# Designing a minibinder for a Marasmiaceae ABM domain-containing protein

How does a binder grip a surface that mixes hydrocarbon with charge? This site on an ABM domain-containing protein from Marasmiaceae sets alanines, leucines and an isoleucine among lysines and a glutamate. Covering nonpolar groups is generally favorable, but stripping water from a charged group is costly unless it finds a partner.

Target sequence: MATLPETIKYVKGKFILIATVTAKEGKADELQKHLAAVREVANSSQEPGTLTYRTARGFGEESNKFVVVEEYENPAVLAHHASSAQYLALKESGVAAEISIALFDEFQ

Starting minibinder, 85 residues: SEELRRRKAELERYIAILERHLAELRRNPDPEEKQAIIEELRRKVAGYPGQFAQSVRIRTLADVEETILYAEIELRDVEEKLAAQ

Here is the predicted structure of the unmutated complex.
Amino acid sequence: MATLPETIKYVKGKFILIATVTAKEGKADELQKHLAAVREVANSSQEPGTLTYRTARGFGEESNKFVVVEEYENPAVLAHHASSAQYLALKESGVAAEISIALFDEFQ
Amino acid sequence: SEELRRRKAELERYIAILERHLAELRRNPDPEEKQAIIEELRRKVAGYPGQFAQSVRIRTLADVEETILYAEIELRDVEEKLAAQ
């Protein structure tokens, strides 16, 4: 599983995180279920500082690929999100073959 | 507050344990010895109190690195809250 980029140390406040996840062969439906469970808790009152958490699945030949668009008030909120039972269950499931994480400062 | 100072101390101890074992992992190329270091680390941190937000299942050197990164994020947050008092 891809590690959180060390660039997180430069983040002072609100930031966007884009995760791209590729399922292992035959595991895309299971990955989708796990991502939906994580999304549910991320959008719940348990994570008030998670400002955006949206999941999407690729079409056709890319139906084994997923993107998660995330926004957090600060890095500590991300750490809290990463400690949820649903996030850990996804990590333990081993259904992801590849994970890429990138961090962005939203501009106006 | 007393709670924030207690949490800071817990995070500092937790990070120190992780960093020491990471250094051992980096020095040791033998897969079996690396696994033994990981198992000792897991035992050492298993009862660690508080909400170090990661109930992390440490299995590899990379897991230790990521656990340290998350713990440092939490420590910075606690330090900023203490400085704001």

All structures and binding outcomes here are computed predictions, and none comes from an experiment.

Every mutation is in the binder. Each mutant is made from and compared with the current lead, initially the starting design, and its mutations are carried forward only if it comes out ahead.

## Mutant 1

What does R76E/D77E, in binder helix 4, do to binding?

Prediction: Computed binding goes down. Binder Arg76 hydrogen-bonds to the backbone of target Lys9 and Lys12's neighbor Val11, despite lying near the positive charge of Lys12. Glu76 trades those bonds for a salt bridge with Lys12, while Glu77 touches target Ala76 as Asp77 does. Better charge matching evidently does not offset the cost of this pair.

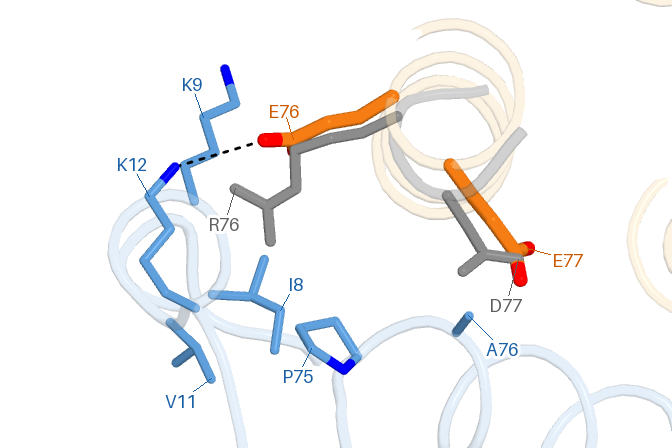
R76E/D77E, with old side chains in gray, new ones in orange, and target residues including Lys9, Val11, Lys12 and Ala76 in blue. Each close-up shows one of several predicted models, with close polar atoms joined by dashes; some don't hold up in repeat predictions, and the text doesn't count them.

## Mutant 2

How does I73V/R76E, also in helix 4, compare?

Prediction: Predicted affinity is about the same. The smaller Val73 still meets target Ile8 and Pro75 and adds Ala76, and binder Glu76 again pairs with target Lys12. Either D77E causes much of the previous loss, or Val73 compensates here for losing the arginine.

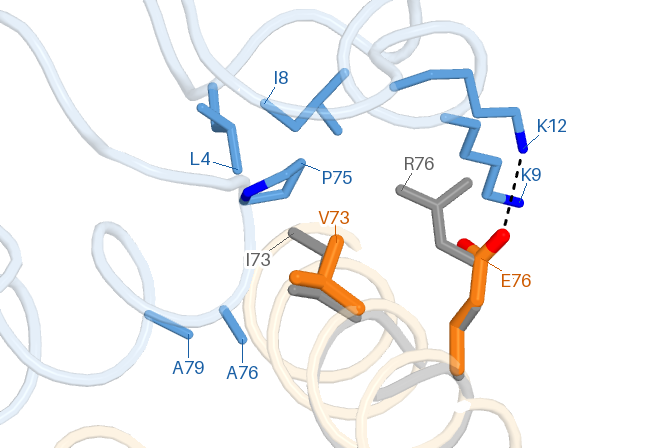
I73V/R76E beside target Ile8, Lys12, Pro75 and Ala76.

## Mutant 3

What follows from E66D/Y70H in helix 4?

Prediction: This is a far poorer predicted binder. In the current lead, Glu66 touches target Thr3, hydrogen-bonds to the Leu4 backbone and pairs with Lys91. Binder Tyr70 covers target Leu4, Leu78, Ala79 and Ala82. The mutant cannot be placed reliably, so its contacts are unknown, but a shorter acid and a smaller, more polar ring may span this surface poorly.

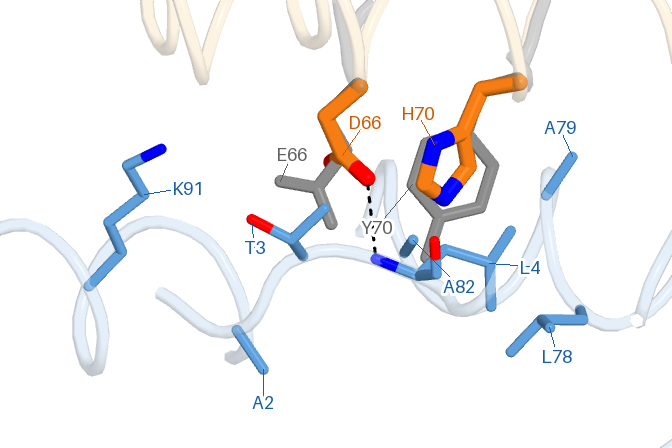
E66D/Y70H with target Thr3, Leu4, Leu78, Ala79, Ala82 and Lys91.

## Mutant 4

L69A/Y70W shrinks one helix 4 side chain and enlarges the next. What results?

Prediction: The pair is predicted to be harmful. Ala69 gives up the leucine's packing against target Leu4 and Ile8, while Trp70 covers the same residues as the tyrosine. Binder Glu66 also loses its backbone hydrogen bond, and Ile73 leaves target Ile8. Lost nonpolar packing is a plausible cause, though the larger ring could contribute.

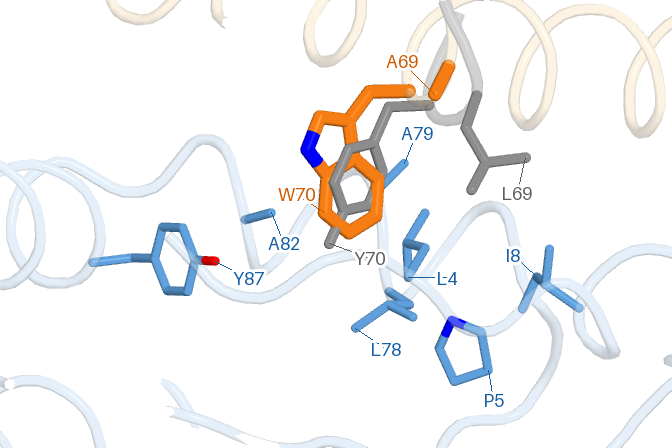
L69A/Y70W near target Leu4, Ile8, Leu78, Ala79 and Ala82.

## Mutant 5

How does R57K/Y70D, spanning helices 3 and 4, fare?

Prediction: It comes out far behind in the prediction, with no dependable bound arrangement. In the current lead, Arg57 forms a salt bridge with target Glu92, and lysine preserves that positive charge. Asp70 is the likelier problem, since it would put a carboxylate where an aromatic ring covers leucines and alanines.

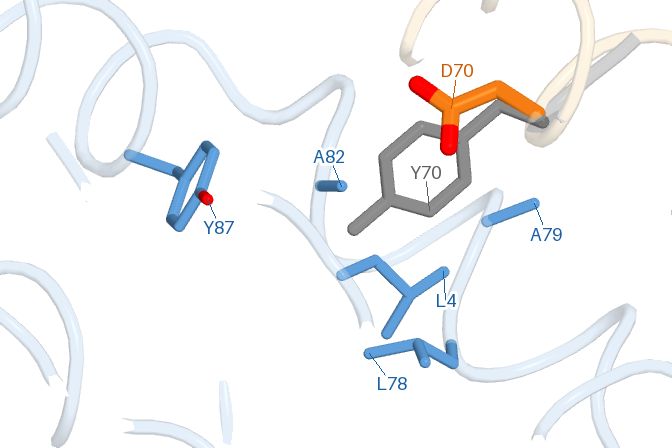
Y70D overlaid on the earlier design's pose, with target Leu4, Leu78, Ala79 and Ala82.

## Mutant 6

What is the effect of A53Q/L69Y?

Prediction: Computed binding goes down sharply. Before mutation, Ala53 in helix 3 only grazes target Ser83, and binder Leu69 rests against target Leu4 and Ile8. Both replacements are larger and more polar, so crowding or a buried polar group could be responsible. No trustworthy complex emerges to settle the matter.

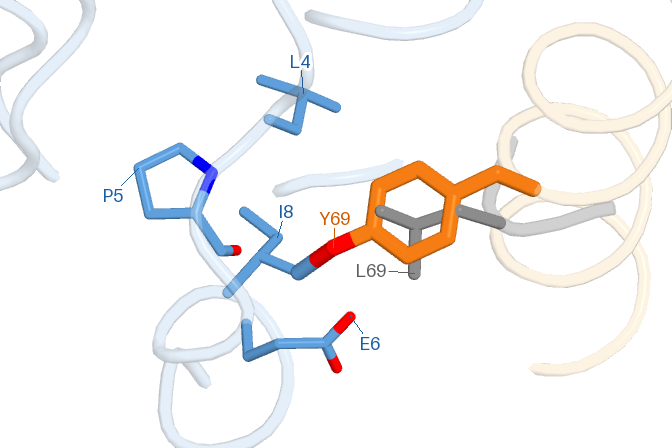
L69Y beside target Leu4, Pro5, Glu6 and Ile8.

## Mutant 7

What happens with R57K/A62G?

Prediction: The pair is predicted to be harmless. Lys57 stays against target Glu92 without the arginine's salt bridge, and position 62 in helix 4 makes no lasting contact either way. That bridge appears dispensable, which strengthens the case against Y70D in mutant 5.

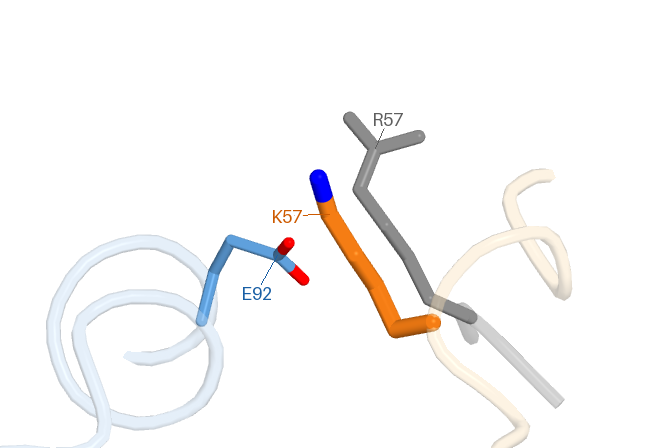
R57K next to target Glu92.

## Mutant 8

Where does E66D/R76Y stand against the current lead?

Prediction: Predicted affinity is lower. Asp66 touches target Ala2 and hydrogen-bonds to Thr3 and the Leu4 backbone, but lacks the salt bridge to Lys91. Binder Tyr76 leans on target Lys9 without the arginine's backbone hydrogen bonds. The new contacts apparently do not repay what is lost, though neither mutation can be blamed alone.

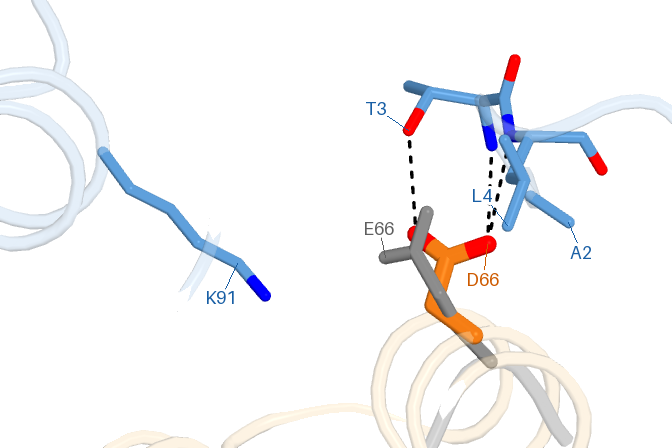
E66D with target Ala2, Thr3, Leu4 and Lys91.

## Mutant 9

How does binding respond to L69F/E74A in helix 4?

Prediction: The mutant is a poorer predicted binder. Phe69 keeps target Leu4 and Ile8 and adds Pro5, while Ala74 loses only a faint contact with target Ala79. However, binder Glu66 loses its hydrogen bond to target Leu4, and Tyr70 its packing there, suggesting that the phenyl ring displaces its neighbors.

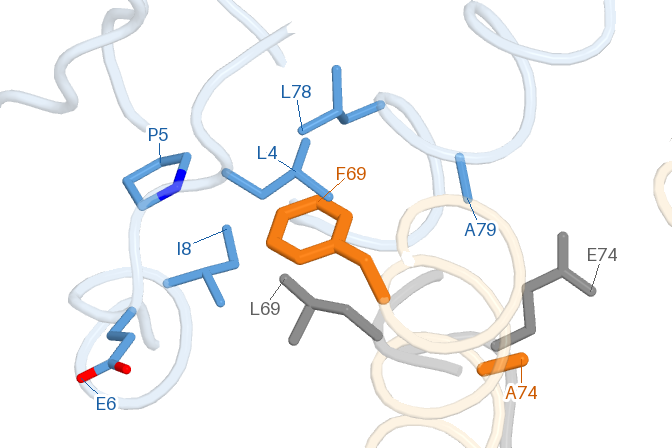
L69F/E74A near target Leu4, Pro5, Ile8 and Ala79.

## Mutant 10

What does L69V/R76G do?

Prediction: Computed binding goes down. Val69 reaches target Leu4 but no longer Ile8, and Gly76 has no side chain to bond with the target backbone. As in mutant 4, binder Glu66 loses its hydrogen bond and Ile73 leaves target Ile8, so Leu69 may help seat the whole helix. Glycine may also weaken that helix.

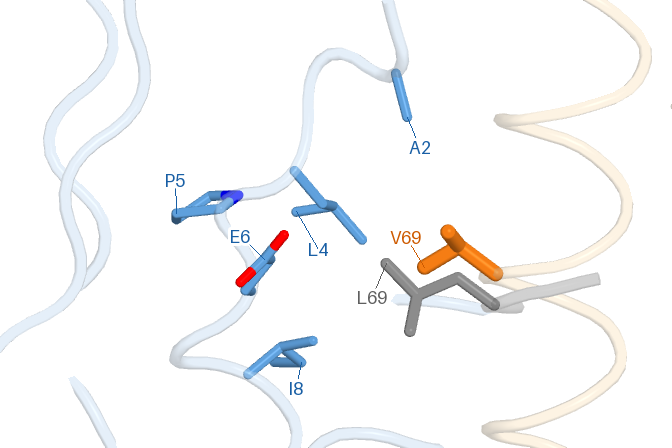
L69V beside target Leu4, Pro5 and Ile8.

## Mutant 11

What comes of Q54W/E74M, in helices 3 and 4?

Prediction: The pair is predicted to be helpful, and this mutant becomes the current lead. Gln54 only brushes target Ala79 and Ser83, whereas Trp54 lies across Ala79, Ala82 and Ser83 and hydrogen-bonds to the Ala79 backbone. Binder Met74 turns a marginal contact into packing against target Ala76 and Ala79.

Small target side chains probably leave room for large, mostly nonpolar partners, although the credit cannot be divided between the mutations. The gain comes despite binder Glu66 losing its salt bridge to target Lys91.

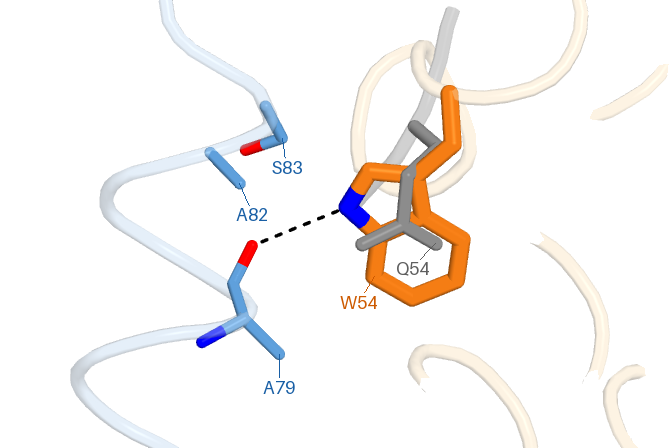
Q54W with target Ala79, Ala82 and Ser83.

## Mutant 12

How does R57H/I58A, in helix 3 and the following loop, compare?

Prediction: Computed binding is essentially unchanged. In the current lead, Arg57 now lies against target Tyr87, Leu88 and Lys91. His57 instead touches target Leu88 and Glu92 and hydrogen-bonds to the latter, apparently an even exchange. Neither side chain at binder position 58 engages the target consistently.

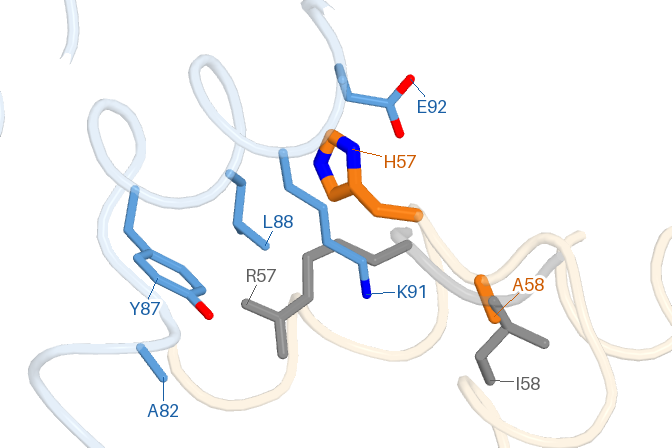
R57H/I58A near target Tyr87, Leu88, Lys91 and Glu92.

## Mutant 13

What is the effect of R57H/I73L?

Prediction: Predicted affinity is higher, and both mutations join the current lead. His57 keeps the arginine's contact with target Lys91 and trades Tyr87 and Leu88 for packing and a hydrogen bond with Glu92. Binder Leu73 retains target Ile8 and Pro75 but not Ala76. Binder Glu66 regains its bridge to target Lys91 while losing its packing on Leu4, and binder Met74 reaches target His80.

Since R57H brings no gain in mutant 12, leucine's different branching may improve the fit, but I73L is not tested alone.

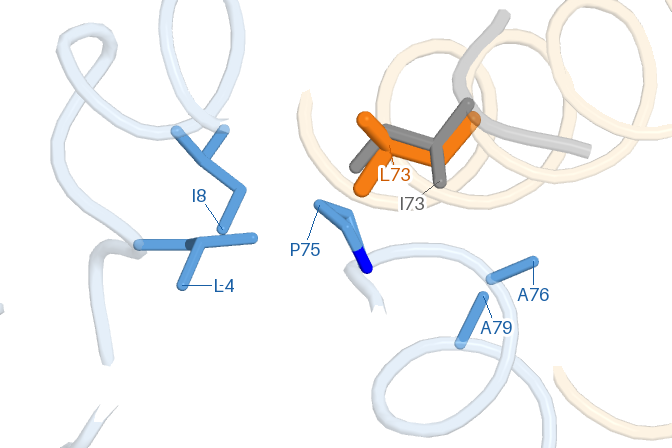
I73L beside target Ile8, Pro75 and Ala76.

## Mutant 14

What happens with V56S/I58A, on either side of binder His57?

Prediction: The mutant comes out level in the prediction. Ser56 drops the valine's glancing contact with target Glu92, and position 58 stays disengaged. Binder His57 shifts from target Lys91 to Leu88, while binder Asp63 pairs with Lys91. Neither replaced side chain seems to carry the interface.

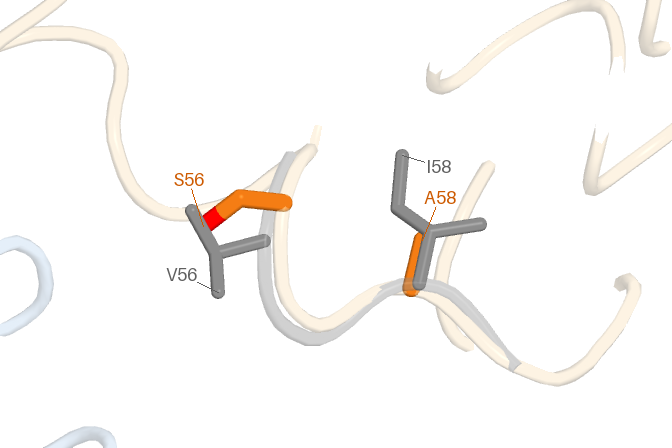
V56S/I58A, with no target residue near enough to be drawn.

## Mutant 15

How does L69F/L73K fare?

Prediction: Predicted affinity is much lower. In the current lead, Leu69 covers target Leu4, Ile8 and Lys9, and Leu73 covers target Ile8 and Pro75. The mutant has no reliable placement from which to read contacts. Lys73 would bring charge onto a nonpolar patch, and Phe69 may add the disruption suspected in mutant 9.

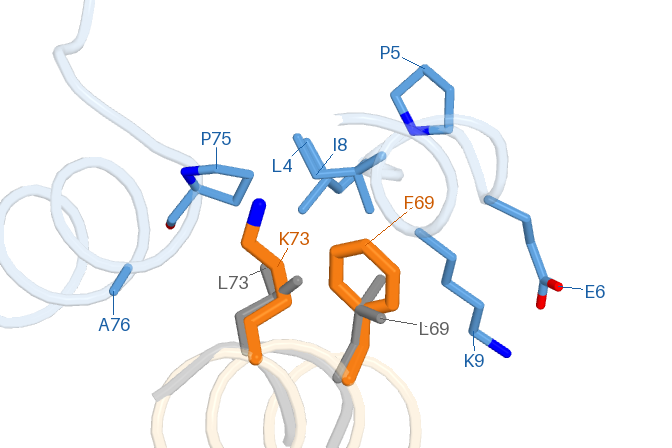
L69F/L73K overlaid on the earlier design's pose, with target Leu4, Ile8, Lys9 and Pro75.

## Mutant 16

What follows from V56S/A62D?

Prediction: These mutations are predicted to be harmless. Ser56 again makes no lasting contact, and Asp62, unlike the alanine, just reaches target Ala2. Binder His57 gains target Leu88 and binder Asp63 pairs with target Lys91, while Trp54 slips off target Ala82. Both mutated positions seem peripheral enough to accept polar groups.

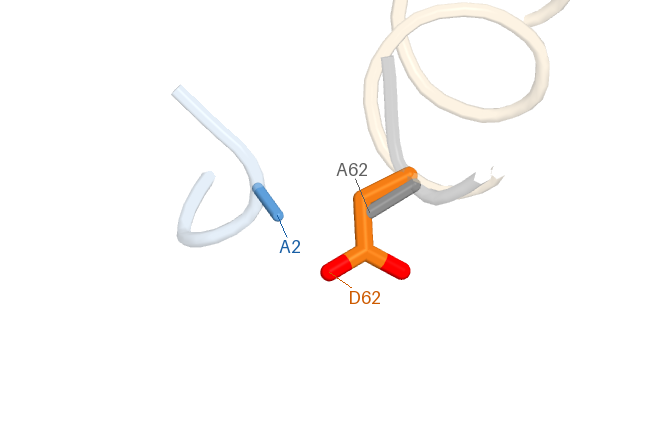
A62D next to target Ala2.

## Mutant 17

What does P49L/A62D do to binding?

Prediction: Computed binding holds about steady. Binder loop position 49 has no persistent target contact as proline or leucine, and Asp62 again skims target Ala2. Binder Val56 picks up target Leu88 without evident benefit.

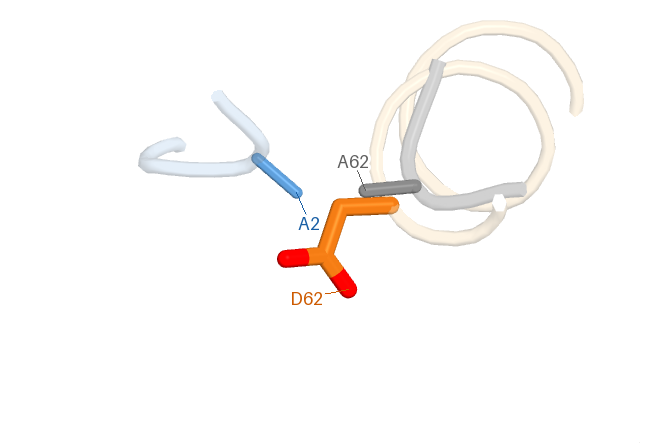
A62D shown with target Ala2.

## What this target wants from a binder

The best design overall is mutant 13, which carries Q54W/R57H/I73L/E74M and is a far better predicted binder than the starting design.

Final sequence: SEELRRRKAELERYIAILERHLAELRRNPDPEEKQAIIEELRRKVAGYPGQFAWSVHIRTLADVEETILYAELMLRDVEEKLAAQ

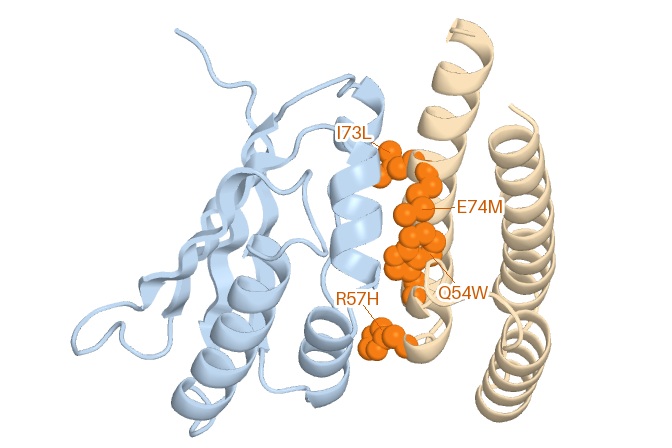
The whole final complex, with the target in pale blue, the binder in pale orange and side chains that differ from the start as orange spheres.

The predictions favor a nonpolar center on binder helix 4, with leucines at 69 and 73 over target Leu4, Ile8 and Pro75, and Tyr70 against target Leu4, Ala79 and Ala82. Beside it, they favor the pair Trp54 and Met74, which extends coverage over the alanine-rich target helix around Ala79.

Around this center, the predictions favor polar side chains that reach their partners: binder Arg76 to the backbone of target Lys9 and Val11, Glu66 to target Lys91, and His57 and Arg59 to target Glu92. Binder Asp77 remains against target Ala76. Position 57 accepts arginine, lysine or histidine, and binder positions 49, 56, 58 and 62 tolerate the replacements tried.

Because the mutations come in pairs, advice on single positions is an inference. The predictions argue against charge at binder positions 70 and 73, shortening Glu66, and making Leu69 either smaller or aromatic. They also suggest that an added salt bridge is no guarantee of gain, especially when it replaces hydrogen bonds to the target backbone.